Scientist: The target is a MarR family DNA-binding transcriptional regulator from Eubacteriales, and the binder is an antibody Fv.

Target sequence: MEEETLGLIIRRISHAAKKETDNNLKRLNLTMSQGLVLEYLNNTPDEELTQRAIEQHFNLQHPTVSGILKRLEKNGFITTSVNQADRRVKNIYLTDKARAVELIARQDKKQMEETYVKGLTAQEIETLRGLLKKVLNNMTGE

Starting Fv: VH: EVKLVESEGGLVQPGSSMKFSCTASGFPFDKYGMAWVRQVPGKGLEWVANIFADGSRTDYLDSLKSRFIISRDNAKNILYLQMSSLKSEDTATYYCARTFNSWYPAYWGQGTTLTVSS VL: DIVMTQSQKFMSTSVGDRVSVTCKASQNIDNFVAWYQQKPGQSPKALIYSASNRLSGVPDRFTGSGSGTDFTLTINNVQSEDLAYFCQQDYDYKYTFGGGTKLEIK

Computed backbone of the complex, before any changes:
Amino acid sequence: MEEETLGLIIRRISHAAKKETDNNLKRLNLTMSQGLVLEYLNNTPDEELTQRAIEQHFNLQHPTVSGILKRLEKNGFITTSVNQADRRVKNIYLTDKARAVELIARQDKKQMEETYVKGLTAQEIETLRGLLKKVLNNMTGE
Amino acid sequence: EVKLVESEGGLVQPGSSMKFSCTASGFPFDKYGMAWVRQVPGKGLEWVANIFADGSRTDYLDSLKSRFIISRDNAKNILYLQMSSLKSEDTATYYCARTFNSWYPAYWGQGTTLTVSS
Amino acid sequence: DIVMTQSQKFMSTSVGDRVSVTCKASQNIDNFVAWYQQKPGQSPKALIYSASNRLSGVPDRFTGSGSGTDFTLTINNVQSEDLAYFCQQDYDYKYTFGGGTKLEIK
């Protein structure tokens, strides 16, 4: 039996992490795309919570973002209104449900980080972080 | 134009009660969480309490939760802070702030001063 | 509760200098930090959100950095006003503030 390449190990880690993220989002009644948009909205200044900003940030077409926003509104995570000063602008408001779900999502992310480093010392975690950043930079040219 | 105006402050004796109000305009008040933050003269900022947009959840600085009550009237666009058993260390400028739909209190009133003196 | 510590209460500096104001959280709070400027007699003004993002209208001489527990506000080209700077966490809806750092301008 041959030793796994680093490429295969990285792909298996990524698949396991994605599976855990999907399970956590499913528990919160969110798809991946809905979760990403909701996270963006939770971290965006109030005056910039518009559909156009989402389209630009994710490089997505208007119908795609409109569909995501409709599902988020149907499920009670946002409300929308037409801007009175500019009817081409749709204002987006996060609900208290969205805020409460964000706290749960933050705990889920913390738990996933704890899973990654289970059984590692603080020194090993710091070394691993440095090595992973170096590999990432090699692949992205950063 | 977000505008937050706190009610007039005052001088009260220790053990007294007082209620501040904050009138909001320029935004849909019922869509936003709100907070009270205070500042002792010459000192730093201290978060007092916050409240969800619908009033369903409140959180307090632990040392204040037995004496202070945050509430809101979404029909009138008013935030309240009811303070009881006041002590001299409650002497501060109290700010009304908007927090929900942003992760930080980005919009602040001018502040109103409470003095608790024997 | 999450404690935010600004260990430097005062910092001496001069107009045109580059200065770094630090803030330490009592637990990992990811990037959920805001920075505020306050002039005497005025309400605080938010400068930075999510540790590193400038609010609209904030000059680019203000730069936020850090994640986890250690955060820094870097101020380039310090100006002639005495100003106070506060960090604040927004990880858990309790908005606790650091004790503040005053710049003493010579």
């Amino acid at each position: 039996m041959e030793e796994e390449t680093l490429g295969l190990i990285i792909r298996r880690i990524s698949h396991a992490a994605k599976k855990e993220t999907d399970n956590n989002l499913k528990r919160l009644n969110l798809t991946m795309s809905q979760g990403l948009v909701l996270e963006y909205l939770n971290n965006t200044p109030d005056e910039e919570l518009t559909q156009r900003a989402i389209e630009q940030h994710f490089n997505l077409q208007h119908p795609t973002v409109s569909g995501i926003l409709k599902r988020l509104e149907k499920n009670g995570f946002i409300t929308t209104s037409v801007n009175q000063a500019d009817r081409r602008v749709k204002n987006i408001y996060l609900t208290d449900k969205a805020r409460a779900v964000e706290l749960i999502a933050r705990q889920d992310k913390k738990q996933m980080e704890e899973t990654y480093v289970k059984g590692l010392t603080a020194q090993e975690i710091e070394t691993l972080r440095g090595l992973l950043k170096k590999v990432l930079n090699n692949m992205t040219g950063e | 134009e977000v505008k937050l105006v706190e009610s007039e402050g005052g001088l009260v004796q220790p053990g007294s009660s007082m209620k501040f109000s904050c009138t909001a305009s320029g935004f849909p008040f019922d869509k936003y969480g709100m907070a009270w933050v205070r500042q002792v003269p010459g000192k730093g900022l201290e978060w007092v309490a916050n409240i969800f947009a619908d009033g369903s959840r409140t959180d307090y600085l632990d040392s204040l939760k037995s004496r202070f009550i945050i509430s809101r009237d979404n029909a009138k666009n008013i935030l309240y802070l009811q303070m009881s058993s006041l002590k001299s260390e409650d002497t501060a400028t109290y700010y009304c702030a908007r927090t929900f739909n942003s992760w930080y209190p980005a919009y602040w009133g001018q502040g109103t001063t409470l003095t608790v003196s024997s | 509760d999450i404690v935010m510590t600004q260990s430097q209460k005062f910092m001496s500096t001069s107009v045109g200098d580059r200065v770094s104001v630090t803030c330490k959280a009592s637990q990992n709070i990811d990037n959920f930090v805001a920075w505020y400027q306050q002039k005497p007699g005025q309400s605080p003004k938010a400068l930075i959100y999510s540790a590193s993002n400038r609010l609209s209208g904030v000059p680019d001489r203000f730069t936020g950095s850090g994640s986890g527990t250690d955060f820094t506000l870097t101020i380039n080209n310090v100006q002639s006003e005495d100003l106070a700077y506060f960090c604040q966490q927004d990880y858990d809806y309790k908005y606790t503030f650091g004790g503040g750092t005053k710049l003493e301008i010579k």

Where is the site?

Colleague: It spans helical surfaces and a neighboring loop and strand. Every structure and binding effect here comes from computation, not measurement. HC and LC mark the antibody's heavy and light chains, and numbering runs sequentially along each chain. Each step is compared with the reference, the best design so far.

Scientist: What about HC S102E with LC Y93I? The serine grazes target D46 and R99, while the tyrosine lies against R99 and L103 and hydrogen-bonds to R99's backbone.

Colleague: The pair is expected to hurt. No reliable bound structure emerges, so contacts cannot explain why, and neither replacement can be blamed alone.

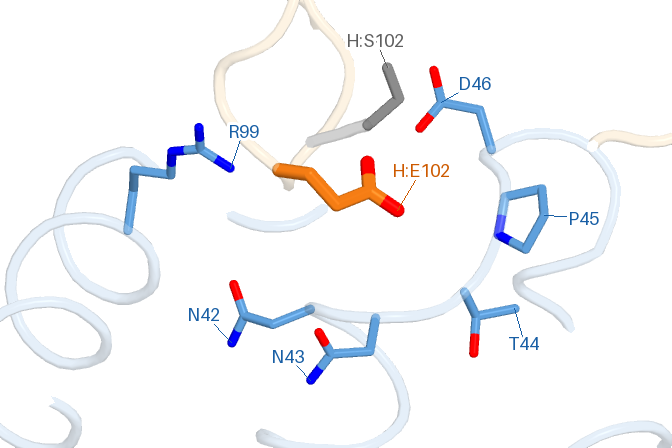
HC S102E is overlaid on the reference pose near target D46 and R99, with the old side chain gray, the new one orange and target residues blue. In every panel, a dashed line is a polar contact in that particular model; the text counts only contacts that most of the models share.

Scientist: And LC Y93R alone, replacing that same tyrosine?

Colleague: It is predicted to destabilize the complex greatly. The pose is again uncertain, but a positive charge beside target R99 would plausibly be repelled.

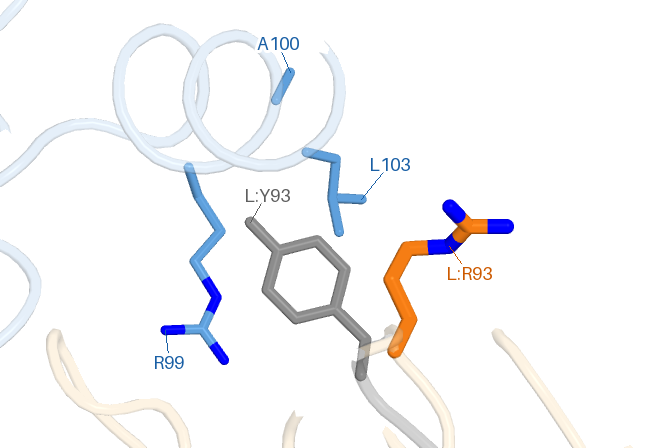
LC Y93R is overlaid on the reference pose beside target R99, A100 and L103.

Scientist: Suppose HC S102L comes with HC W103F. The serine has only its marginal contacts, while the tryptophan rests on target R99, E102 and R106.

Colleague: Together they are computed to be favorable, and this becomes the reference. Leucine meets target R99 and L103, and phenylalanine meets L103 and R106, although LC Y93 loses its hydrogen bond. Better nonpolar coverage of target L103 may explain the gain, which belongs to the pair.

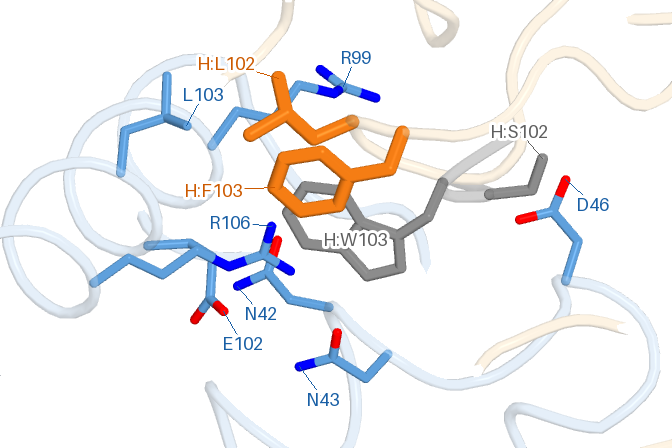
HC S102L and W103F appear with target R99, E102, L103 and R106.

Scientist: HC F52 now sits against target D96 and R99. What does F52V do?

Colleague: That replacement is expected to hurt. Valine reaches only D96, and despite new hydrogen bonds elsewhere, the backbones of HC K31, A53 and D54 lose theirs to target R99 and D96. The large ring probably helps seat these loops.

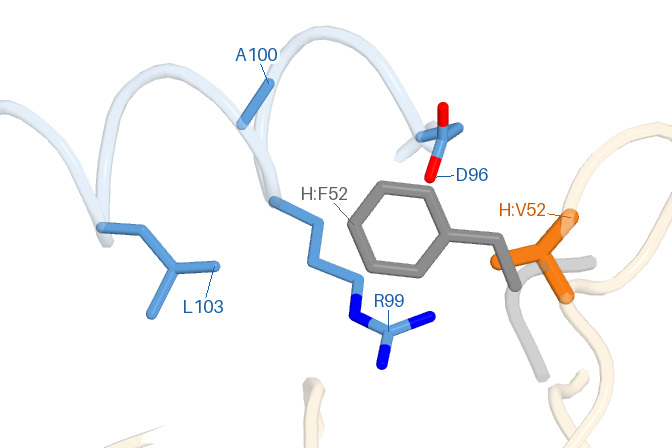
HC F52V is shown with target D96, R99, A100 and L103.

Scientist: How about HC F100R, where the ring contacts target P45 and D46?

Colleague: It is computed to be unfavorable. Arginine forms a salt bridge with target D46 and hydrogen-bonds to the L41 and T44 backbones, but HC K31 and N101 lose hydrogen bonds. Those losses, and the cost of partly burying a charge, may outweigh the gains.

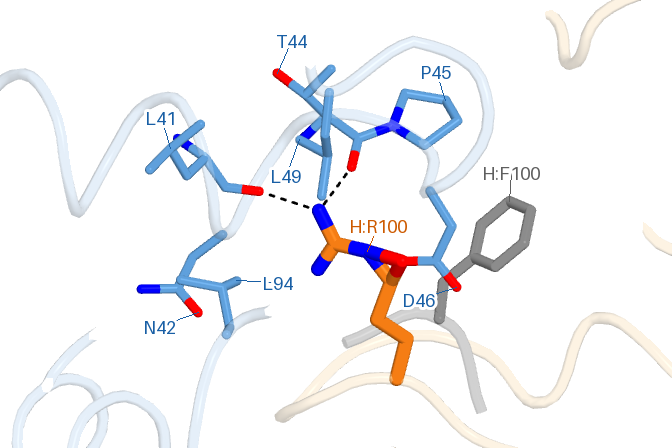
HC F100R is drawn among target L41, T44, P45 and D46.

Scientist: Take LC F32Q with LC Y93F. The old rings touch target R106 and L103, respectively.

Colleague: This combination is predicted to destabilize the complex. Glutamine hydrogen-bonds to R106, and the new phenylalanine touches both target residues. Perhaps a hydrogen bond poorly replaces an aromatic face against arginine, but the replacements are not separated.

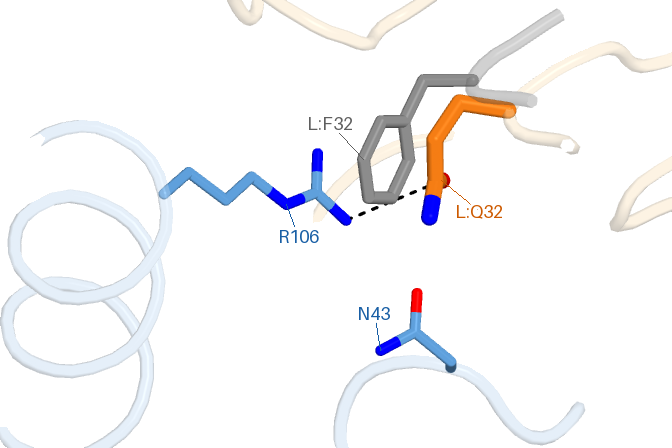
LC F32Q appears beside target N43 and R106.

Scientist: Back at the HC ring against target D96 and R99, what about F52H?

Colleague: Histidine is expected to hurt badly. It retains D96 but misses R99, and HC K31 loses its backbone bond to R99, though contacts with target E47 appear elsewhere. As with valine, losing R99 seems costly; histidine's polarity may add to the penalty.

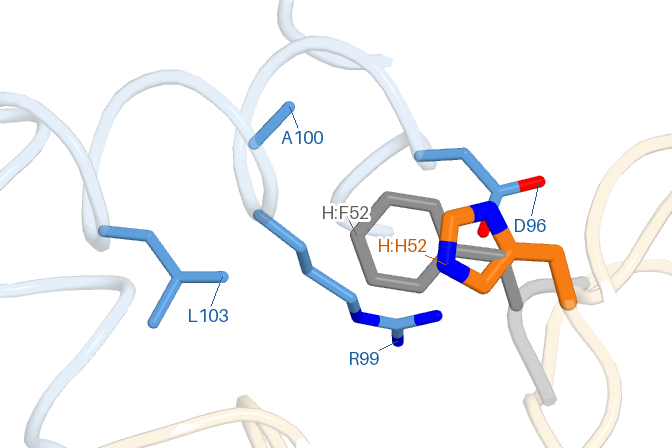
HC F52H is shown with target D96, R99, A100 and L103.

Scientist: LC Y91 hydrogen-bonds through its backbone to target R106. How does Y91N fare?

Colleague: It is computed to be roughly neutral, so the reference stays. Asparagine only skims target L103 and R106, suggesting that the original contact contributes little.

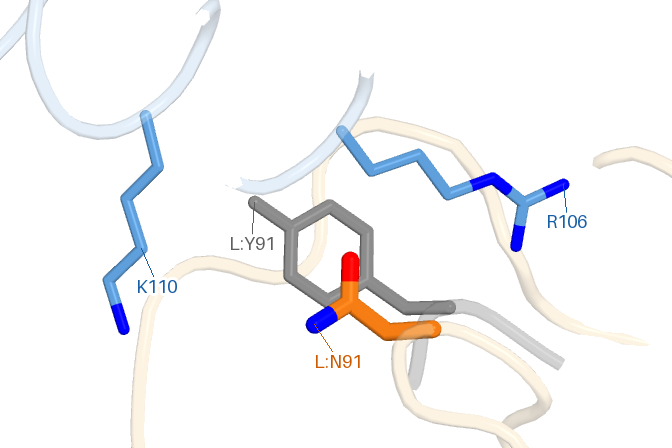
LC Y91N is drawn with target R106 and K110.

Scientist: And HC R57V, where arginine just brushes target L103?

Colleague: That is predicted to destabilize the complex. Valine makes no lasting contact, while HC F52 slips off target R99 and HC D54 stops resting against target D96. The arginine may support its own loop.

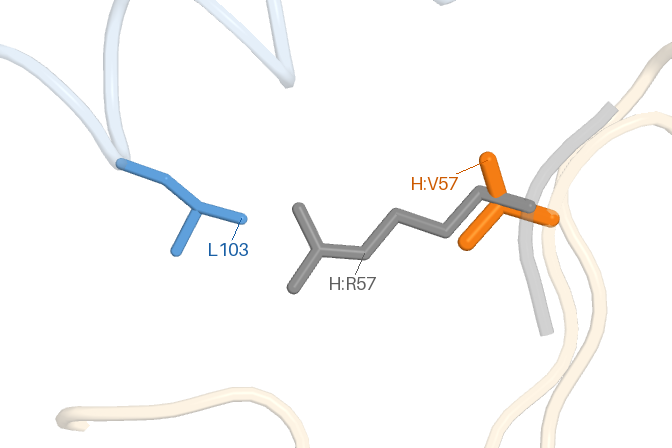
HC R57V appears near target L103.

Scientist: HC G33 scarcely reaches target R99. What happens with G33P?

Colleague: Proline is predicted to stabilize the complex and joins the reference. Its ring nestles against R99, probably filling space while stiffening the loop.

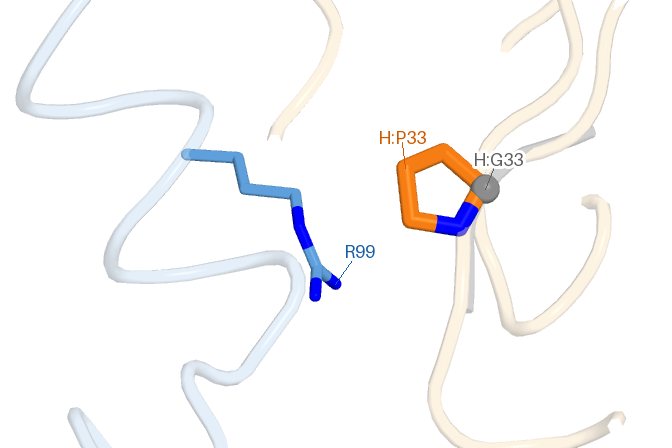
HC G33P is shown beside target R99.

Scientist: Consider HC F100Y with HC N101G. The phenylalanine lies on target T44 and P45; the asparagine touches L94 and hydrogen-bonds to N42's backbone.

Colleague: The pair is expected neither to help nor to hurt, and is not kept. Tyrosine adds hydrogen bonds to the target L41 and T44 backbones, glycine gives up the asparagine's interactions, and neighboring contacts shift. Gains and losses may cancel.

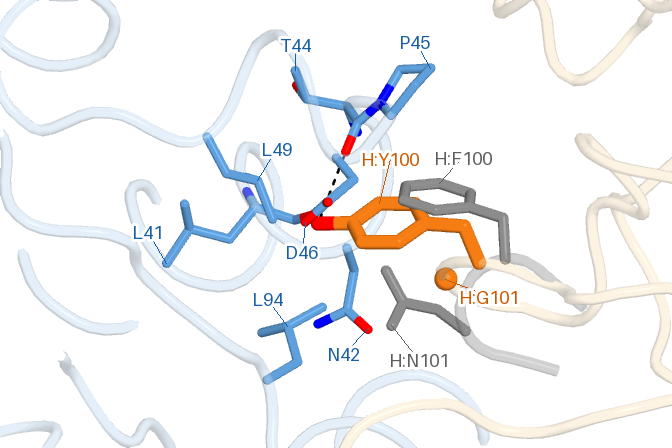
HC F100Y and N101G appear among target L41, N42, T44, P45 and L94.

Scientist: What of LC Y49F, at a framework position touching target P45?

Colleague: Predicted stability hardly changes, and the reference stands. Phenylalanine keeps P45 and adds target N43, so the hydroxyl looks dispensable.

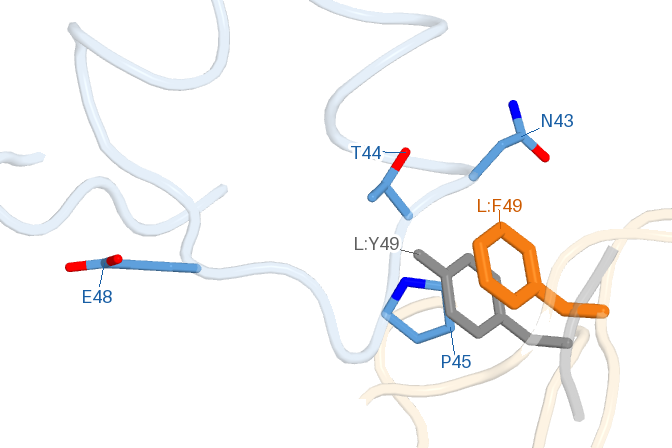
LC Y49F is drawn with target N43, T44, P45 and E48.

Scientist: And HC F100W, enlarging the ring on target T44 and P45?

Colleague: It is computed to be about neutral and is not carried forward. Tryptophan covers target P45 and D46, suggesting room for different aromatics.

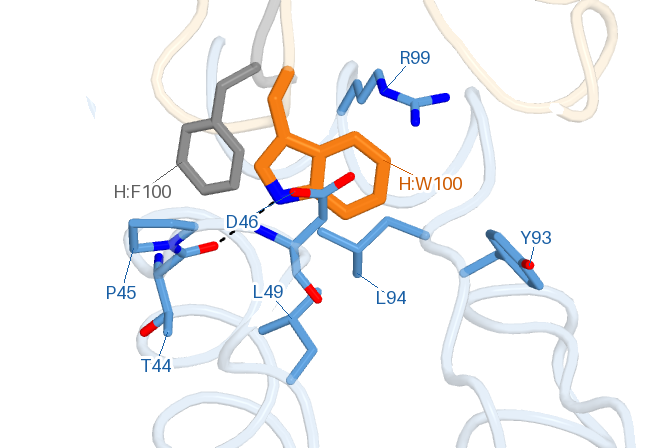
HC F100W is shown near target T44, P45 and D46.

Scientist: What does HC R57K do, given arginine's glancing contact with target L103?

Colleague: Little difference is expected, so arginine stays. Lysine has no persistent target contact, though LC S56 gains one with target E47. Set beside valine, this suggests that length or positive charge matters more here than direct contact.

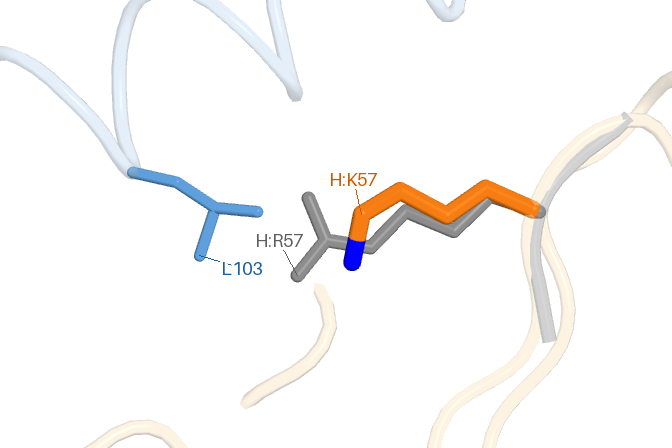
HC R57K appears near target L103.

Scientist: How about HC P33W with HC F103W? Proline touches target R99, and phenylalanine now touches E102, L103 and R106.

Colleague: This step is computed to be unfavorable. Both tryptophans contact R99, and HC W33 hydrogen-bonds to target D96, but HC L102 loses target R99 and L103. Crowding is plausible, though either replacement could be responsible.

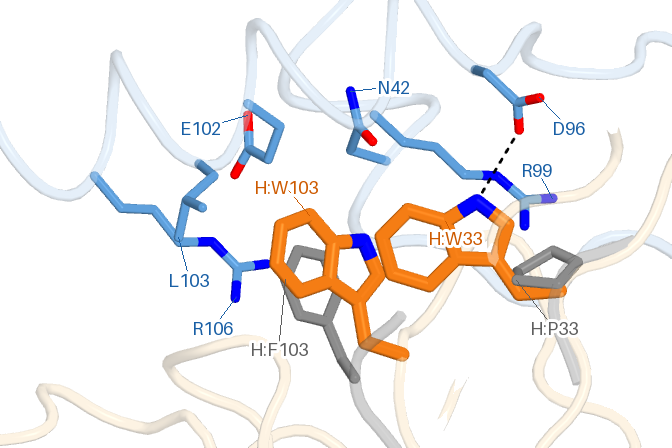
HC P33W and F103W are drawn with target D96, R99, E102, L103 and R106.

Scientist: HC D54 makes a backbone hydrogen bond to target D96, with their negative side chains close together. What about D54Q?

Colleague: It is expected to help and enters the reference. Glutamine keeps the backbone bond, HC S56 gains a hydrogen bond to D96, and HC F52 and R57 settle against target A100 and L103, respectively. Removing the repulsion probably lets the loop fit more closely.

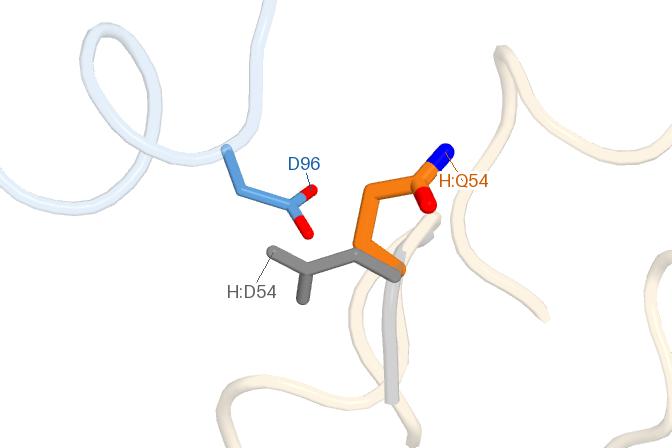
HC D54Q is shown beside target D96.

Scientist: Which design comes out best overall?

Colleague: The one carrying HC G33P, D54Q, S102L and W103F, with LC unchanged. It is computed to be far more favorable than the start, with moderate confidence in the modelled interface.

Final Fv: VH: EVKLVESEGGLVQPGSSMKFSCTASGFPFDKYPMAWVRQVPGKGLEWVANIFAQGSRTDYLDSLKSRFIISRDNAKNILYLQMSSLKSEDTATYYCARTFNLFYPAYWGQGTTLTVSS VL: DIVMTQSQKFMSTSVGDRVSVTCKASQNIDNFVAWYQQKPGQSPKALIYSASNRLSGVPDRFTGSGSGTDFTLTINNVQSEDLAYFCQQDYDYKYTFGGGTKLEIK

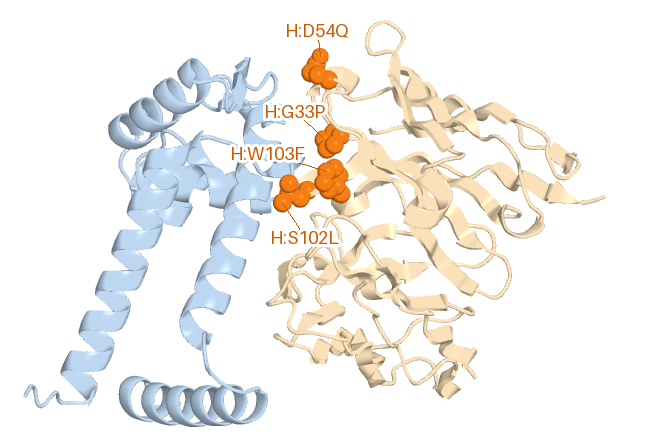
The whole final complex shows the target in pale blue, the binder in pale orange and side chains that differ from the start as orange spheres.

Scientist: So what does this target want from a binder?

Colleague: The predictions favor nonpolar packing around target R99 and L103: phenylalanine at HC 52, proline at HC 33 and tyrosine at LC 93. HC L102 and F103 are favored as a pair, although F103 has no clear contact in the final model. Near target D96, they favor neutral glutamine at HC 54, hydrogen bonds from that loop, and a long, positive side chain at HC 57.

Around that center, aromatics at HC 100 and LC 49 cover target P45, LC F32 meets target R106, HC P28 and Y32 rest on target Y93, and HC R98 pairs with target D46.

The predictions argue against like charges beside target D96 or R99, smaller side chains at HC 52, arginine at HC 100, and tryptophans at HC 33 and 103 together. Extra hydrogen bonds are not expected to be enough when they come at the expense of existing packing.